Interviewer: The target is a PII-like signaling protein from Actinomycetota, and the binder is a nanobody.

The target sequence is MRLHGHAVRLTAIFGETDTYQHKPLYHEIVRRARKAGLAGASVFRGVEGFGASSAIHTTRLLSLSEDMPIAVVIVDDEQRVRDFLPELDELVTEGLVLLDEVEVIRYAGREQR

The starting nanobody is QWQLVESGGGLVQAGGSLRLSCTASGRISSIYSAGWYRQTAGNEREWVAFITAWGGTDYADSVKGRFTISRDNAKNTVYLQMNSLKPEDTAVYYCARHVKDEEDGLFKRYWGQGTPVTVSS

Predicted starting complex, target first:
Amino acid sequence: MRLHGHAVRLTAIFGETDTYQHKPLYHEIVRRARKAGLAGASVFRGVEGFGASSAIHTTRLLSLSEDMPIAVVIVDDEQRVRDFLPELDELVTEGLVLLDEVEVIRYAGREQR
Amino acid sequence: QWQLVESGGGLVQAGGSLRLSCTASGRISSIYSAGWYRQTAGNEREWVAFITAWGGTDYADSVKGRFTISRDNAKNTVYLQMNSLKPEDTAVYYCARHVKDEEDGLFKRYWGQGTPVTVSS
């Protein structure tokens, strides 16, 4: 089974120091994505930025120097991604969640039998 | 324990308008996101529109500019305003809502029973 061709990319952007139940928020998103059977989830840490993520950081004046933006990226078929959005509605109370269309050229893992 | 009740479907001539409603009844902890889907005979259900808990909306290309999804949280209701209807919009329209499943802690999609829409030429 391979993810190939037309797909949807979900990107959630929020603060590195955001938490859920005393753990990093990005960890909980990845955990739920795996439990939901999504094709994958990747976490990216920003080194510098403004714009969409500045709203998250401008409200955290006491921690601005150490609260870098985090992006969690998930690519899957449209219905699987849309079924996952409610998890982010619960988890990402401050931040940005967006979808865009992509074409998957290759999605491969190690075959095990 | 609870159910989704869709209404507003029916027969309309091309160029006309309909407003679909989807009201959740019974005990529901919260409404997070909701969507509308449609299905023609022999095909899978097709996504039409989506609204997030925070009010963000998105639409399938085939309906952009003609359909508008909205919600009234006080009435626990989601609407689909369908304007400039075409015969190609003829389908059974389904409301979907996500509710957190107590067993696995993930949100699951639940469907209404569907409301038929027929657009005559």
């Amino acid at each position: 089974m391979r993810l190939h061709g037309h797909a949807v990319r979900l990107t959630a952007i929020f603060g590195e120091t955001d938490t859920y139940q005393h753990k990093p928020l990005y960890h909980e998103i990845v955990r739920r994505a795996r439990k939901a059977g999504l094709a994958g989830a990747s976490v990216f840490r920003g080194v510098e930025g403004f714009g969409a993520s500045s709203a998250i950081h401008t409200t955290r004046l006491l921690s601005l120097s150490e609260d870098m933006p985090i992006a969690v990226v998930i690519v899957d078929d449209e219905q699987r991604v849309r079924d996952f959005l409610p998890e982010l509605d619960e988890l990402v109370t401050e931040g940005l969640v967006l979808l865009d269309e992509v074409e998957v050229i290759r999605y491969a893992g190690r075959e095990q039998r | 324990q609870w159910q989704l009740v869709e209404s507003g479907g029916g027969l309309v001539q091309a160029g006309g308008s309909l407003r679909l409603s989807c009201t959740a009844s019974g005990r529901i902890s919260s409404i997070y996101s909701a969507g509308w889907y449609r299905q023609t005979a022999g095909n899978e259900r097709e996504w039409v529109a989506f609204i997030t808990a925070w009010g963000g909306t998105d639409y399938a290309d085939s309906v952009k500019g003609r359909f508008t999804i909205s919600r009234d949280n006080a009435k626990n209701t989601v609407y689909l305003q369908m304007n400039s209807l075409k015969p190609e919009d003829t389908a059974v329209y389904y409301c979907a809502r996500h509710v957190k499943d107590e067993e696995d802690g993930l949100f699951k999609r639940y469907w209404g029973q569907g409301t038929p829409v027929t657009v005559s030429s």

Where do they meet?

Designer: On a mostly helical patch, where the target's Leu85 and Pro86 lie among acidic Asp83, Glu87, Asp89 and Glu90, with basic Arg32, Lys35 and Arg82 nearby. Numbering is sequential along each chain, not by an antibody scheme. All structures and outcomes here come from computed complexes, not measurements.

Interviewer: What does p.His98Met/p.Phe107Arg do in the nanobody's CDR3?

Designer: It is expected to reduce affinity sharply. His98 hydrogen-bonds to target Asp83, while Phe107 rests on target Pro86, Glu87 and Glu90. The variant has no reliable predicted placement, and the two mutations' effects cannot be separated.

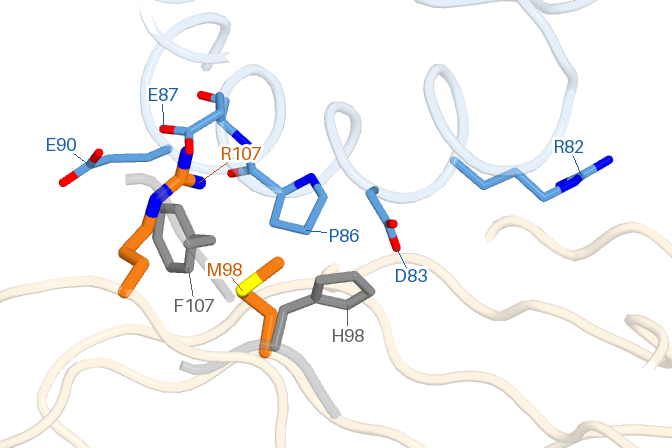
Variant p.His98Met/p.Phe107Arg is overlaid on the earlier pose, with old side chains gray, new ones orange, and target residues including Asp83, Pro86 and Glu87 blue. Each close-up shows one of several predicted models, with close polar atoms joined by dashes; the description keeps to bonds found in a majority of the models.

Interviewer: And p.Arg109Ser, in the same loop?

Designer: The modelled interface deteriorates badly. Arg109 forms a salt bridge with target Asp83 and leans on target Gln79. The variant's position is uncertain, but short, neutral serine probably replaces neither contact.

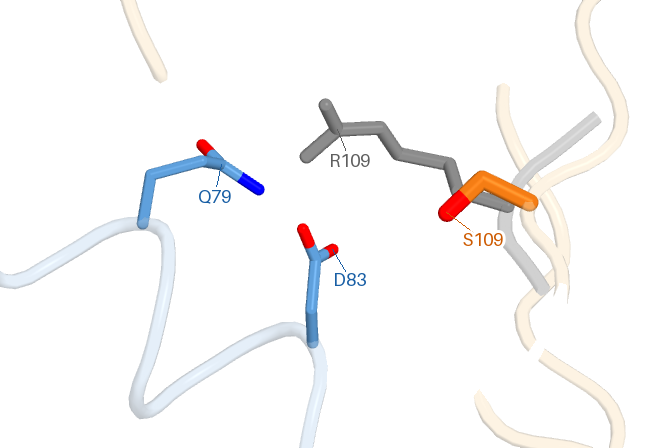
Variant p.Arg109Ser is overlaid on the earlier pose beside target Gln79 and Asp83.

Interviewer: What about p.Phe107Asn?

Designer: Expected affinity falls steeply. No dependable complex emerges, so I can only infer that a small polar amide poorly replaces the ring covering target Pro86 and the neighbouring glutamates.

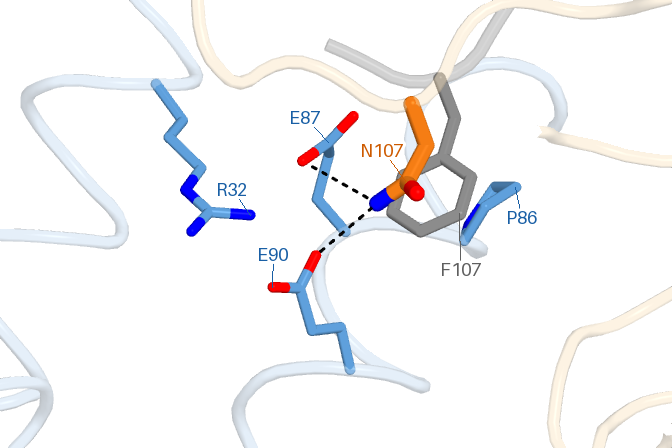
Mutation p.Phe107Asn appears with target Arg32, Pro86, Glu87 and Glu90.

Interviewer: How does p.Asp58Tyr fare in CDR2?

Designer: It is expected to reduce affinity. Asp58 pairs with the positive charge of target Arg82. Neutral tyrosine cannot keep that salt bridge, a plausible cause, although its own placement is unresolved.

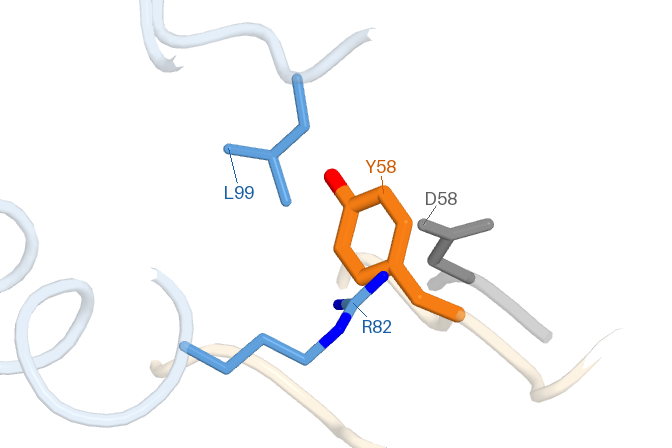
Mutation p.Asp58Tyr appears with target Arg82 and Leu99.

Interviewer: And p.Phe107Leu?

Designer: The modelled interface deteriorates severely, leaving no trustworthy arrangement. Leucine is hydrophobic too, which suggests that the size or flatness of phenylalanine matters against target Pro86, Glu87 and Glu90.

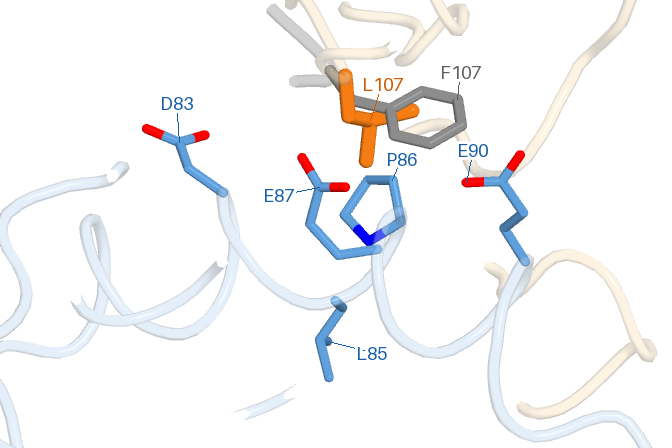
Variant p.Phe107Leu is overlaid on the earlier pose near target Pro86, Glu87 and Glu90.

Interviewer: What happens with p.Thr52Leu in CDR2?

Designer: The modelled interface improves, making this the running best. Threonine only grazes target Asp89, whereas leucine settles against target Leu85, probably burying more nonpolar surface. Nearby, binder Ser33 gains contact with target Pro86, and binder Trp54 shifts from target Thr93 to Asp89.

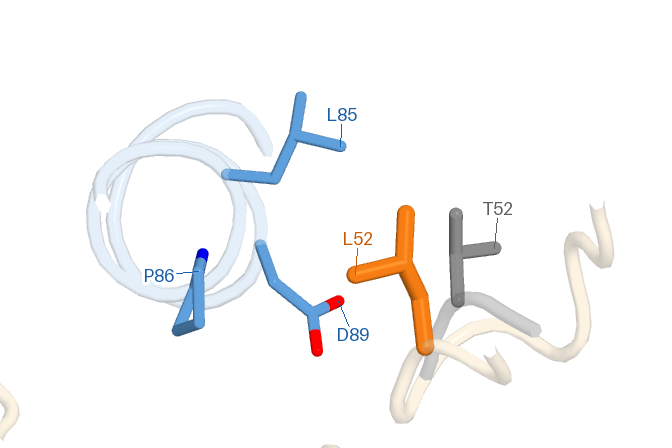
Mutation p.Thr52Leu appears with target Leu85, Pro86 and Asp89.

Interviewer: From there, what about p.Leu52Tyr/p.Ala53Thr?

Designer: That pair is expected to reduce affinity greatly. In the running best, Leu52 touches target Leu85, and the Ala53 backbone hydrogen-bonds to target Asp89. A large ring beside a branched threonine might disturb that fit, but without a credible complex I cannot blame either.

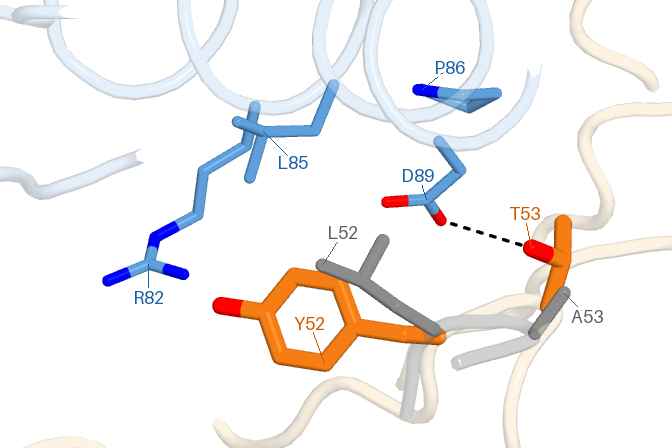
Variant p.Leu52Tyr/p.Ala53Thr appears with target Arg82, Leu85, Pro86 and Asp89.

Interviewer: And p.Phe50Leu/p.Phe107Asn, spanning CDR2 and CDR3?

Designer: The modelled interface deteriorates markedly. Leu50 keeps the old ring's contact with target Leu85 but loses Pro86. Asn107 adds hydrogen bonds to target Glu87 and Glu90 but stops packing against the latter. Binder Tyr37 and His98 also lose their hydrogen bonds to target Gln79 and Asp83, respectively. The new polar contacts apparently cannot cover these losses.

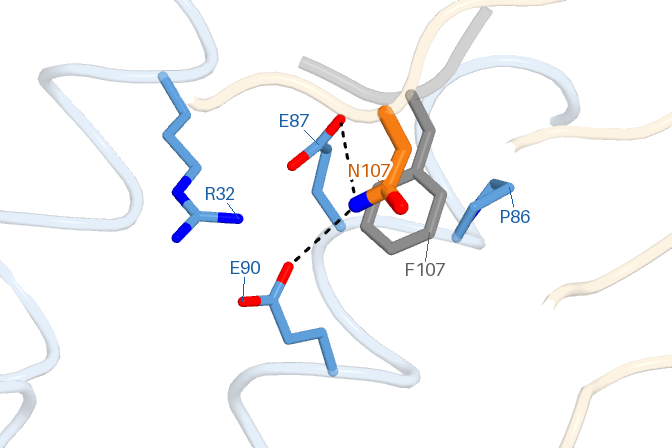
Mutation p.Phe107Asn appears with target Arg32, Pro86, Glu87 and Glu90.

Interviewer: How about p.Ala53Lys/p.His98Tyr?

Designer: Together they are expected to enhance affinity, and both carry forward. Lys53 retains the backbone bond to target Asp89. Tyr98, like histidine, hydrogen-bonds to target Asp83 and lies against it and Pro86. Binder Trp47 loses a contact with target Glu78. These contacts do not explain the gain, and neither mutation can take sole credit.

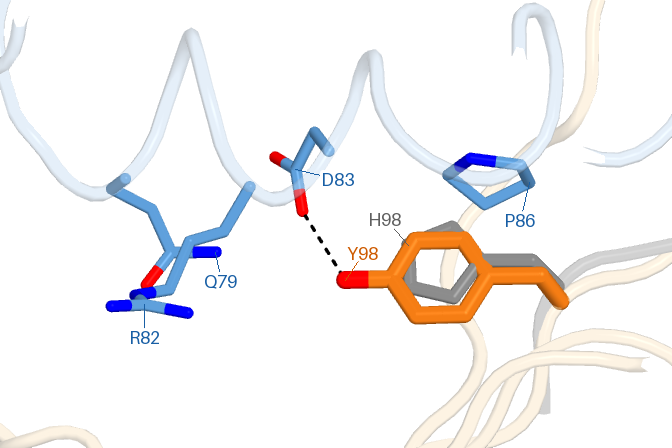
Mutation p.His98Tyr appears with target Gln79, Arg82, Asp83 and Pro86.

Interviewer: What does p.Trp54Ser do in CDR2?

Designer: It improves the modelled interface and joins the running best. Tryptophan merely leans on target Asp89, while serine hydrogen-bonds to it through both backbone and side chain, although binder Ser33 gives up its own bond there. A small hydroxyl probably suits this carboxylate better than a bulky ring.

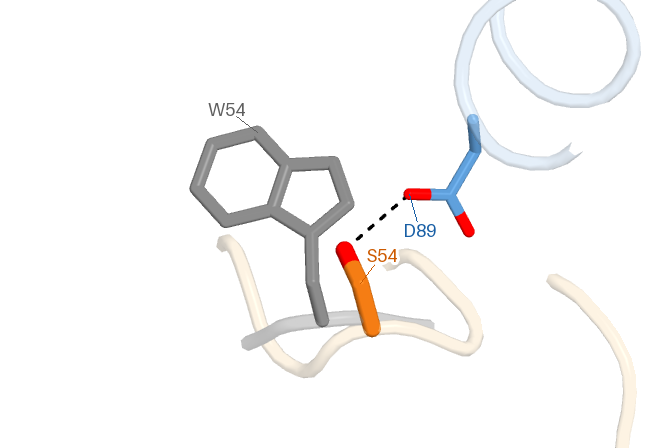
Mutation p.Trp54Ser appears with target Asp89.

Interviewer: And p.Phe107Leu/p.Arg109Lys?

Designer: A large reduction in affinity is expected. Leu107 keeps the backbone bond to target Glu87 but no longer reaches Glu90. Lys109 preserves the salt bridge with target Asp83, packing there instead of against Gln79. Retaining hydrophobicity and charge seems insufficient when the shapes change.

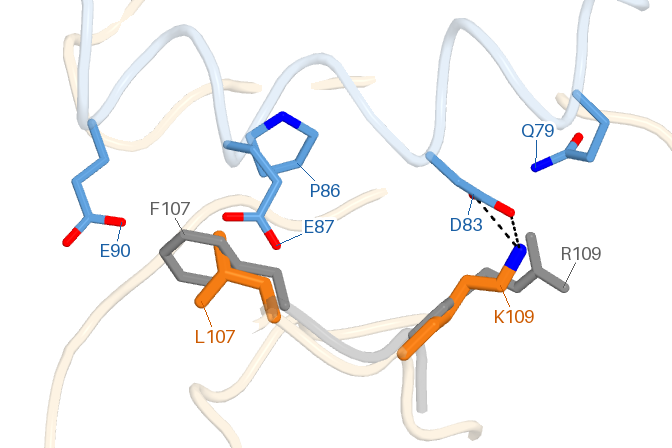
Variant p.Phe107Leu/p.Arg109Lys appears with target Gln79, Asp83, Pro86, Glu87 and Glu90.

Interviewer: What about p.Leu106Asp in CDR3?

Designer: The modelled interface deteriorates sharply. Leucine nestles among target Arg32, Lys35, Ala36 and Glu87. Aspartate trades that packing for a salt bridge to Lys35, and binder Phe107 loses its backbone bond to target Glu87. Long charged side chains have nonpolar stems, which may be why this spot favors leucine.

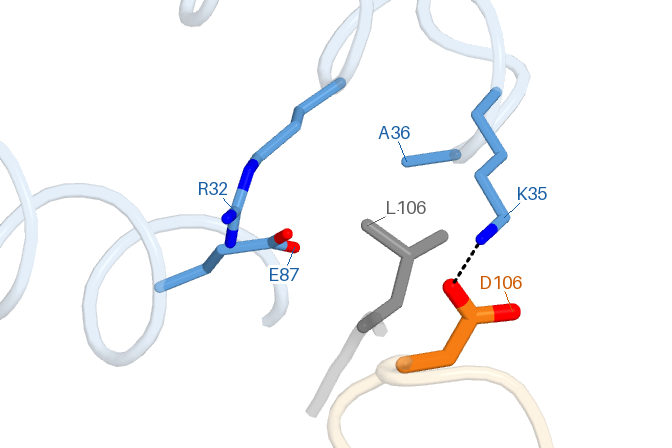
Mutation p.Leu106Asp appears with target Arg32, Lys35, Ala36 and Glu87.

Interviewer: How does p.Leu52Glu/p.Ser54Asn compare?

Designer: It is expected to reduce affinity drastically. Leu52 lies against target Leu85 and Asp89, and binder Ser54 bonds to that aspartate. Glutamate could repel it, and asparagine could upset the hydrogen bonding, but both ideas are tentative because the variant cannot be placed reliably.

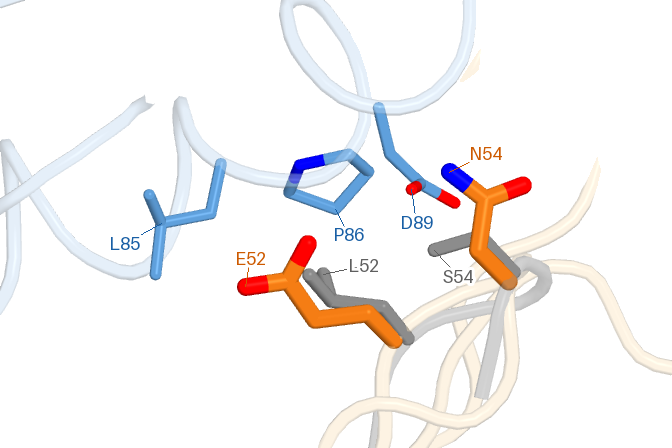
Variant p.Leu52Glu/p.Ser54Asn is overlaid on the earlier pose near target Leu85, Pro86 and Asp89.

Interviewer: And p.Tyr98Leu?

Designer: Predicted affinity drops a long way. Tyrosine offers a hydrogen bond to target Asp83 and a ring against target Pro86, as histidine does. Leucine's side chain has neither feature, a likely reason, though the resulting geometry is uncertain.

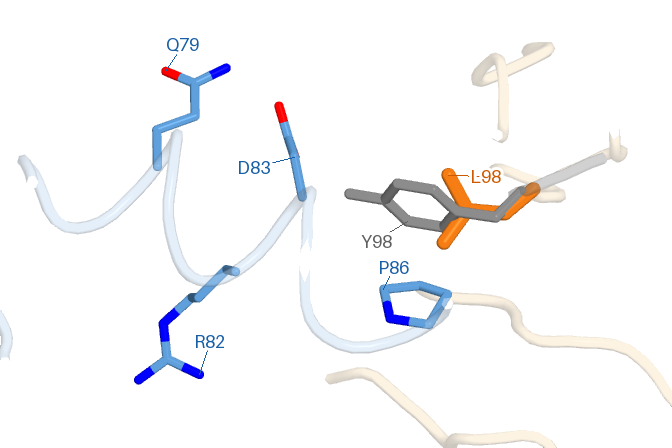
Variant p.Tyr98Leu is overlaid on the earlier pose near target Asp83 and Pro86.

Interviewer: What does p.Phe107Leu do alone on this running best?

Designer: The modelled interface deteriorates. Leucine holds on to target Pro86 and Glu87, backbone bond included, but misses Glu90. The decline is smaller than with p.Phe107Leu/p.Arg109Lys on the same background, suggesting that lysine adds a cost in that pair.

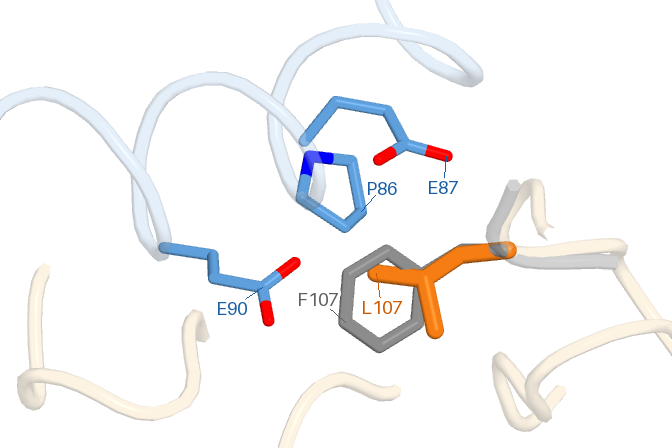
Mutation p.Phe107Leu appears with target Pro86, Glu87 and Glu90.

Interviewer: And p.Asp104Trp in CDR3?

Designer: Expected affinity is essentially unchanged, so Asp104 stays. Both residues hydrogen-bond to target Lys35 through the backbone, which may explain the tolerance. Tryptophan also rests against that lysine, without evident benefit.

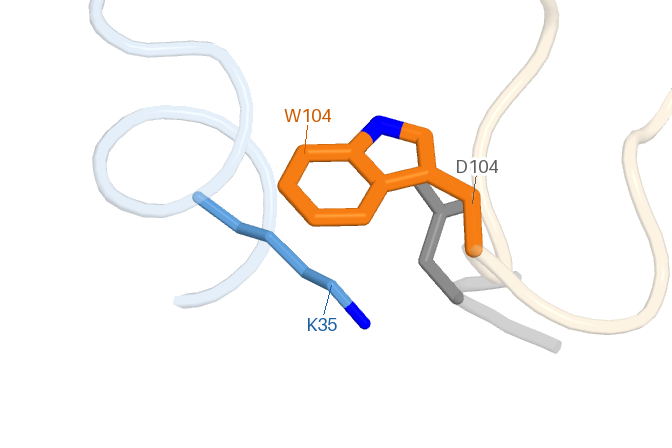
Mutation p.Asp104Trp appears with target Lys35.

Interviewer: Which design ranks best overall?

Designer: The one carrying p.Thr52Leu/p.Ala53Lys/p.Trp54Ser/p.His98Tyr, a combination expected to enhance affinity greatly over the start, with a confidently modelled interface.

Its sequence is QWQLVESGGGLVQAGGSLRLSCTASGRISSIYSAGWYRQTAGNEREWVAFILKSGGTDYADSVKGRFTISRDNAKNTVYLQMNSLKPEDTAVYYCARYVKDEEDGLFKRYWGQGTPVTVSS

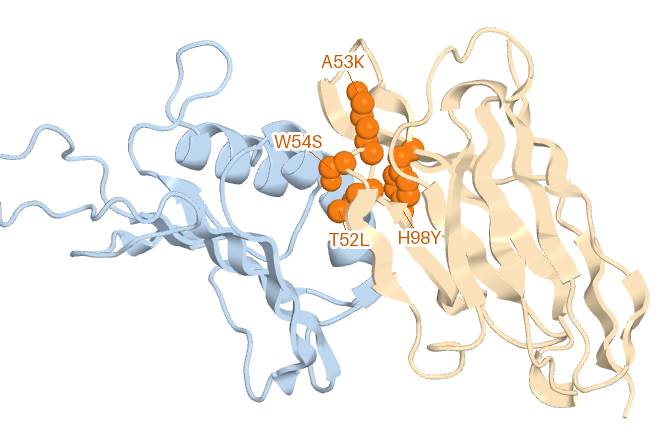
The final complex shows the target in pale blue and the binder in pale orange, with side chains that differ from the start as orange spheres.

Interviewer: What does this target want from a binder?

Designer: The predictions favor nonpolar cover for the target's Leu85 and Pro86, supplied by binder Phe50, Leu52 and Phe107, whose ring also reaches target Glu90. Binder Leu106 adds packing beside target Ala36.

Around that core, they favor matched polar partners: binder Tyr98, an aromatic hydrogen-bond donor, and Arg109 for target Asp83; small binder Ser54 for target Asp89; and acidic binder Asp58 for target Arg82. Binder positions 53 and 104 bond through the backbone, and 104 accepts either aspartate or tryptophan.

They argue against replacing the binder's Phe107 or Arg109, putting an aliphatic residue at 98, or removing the charge at 58. They also discourage trading close packing at 106 or 107 for a new salt bridge or hydrogen bond, even on so charged a surface.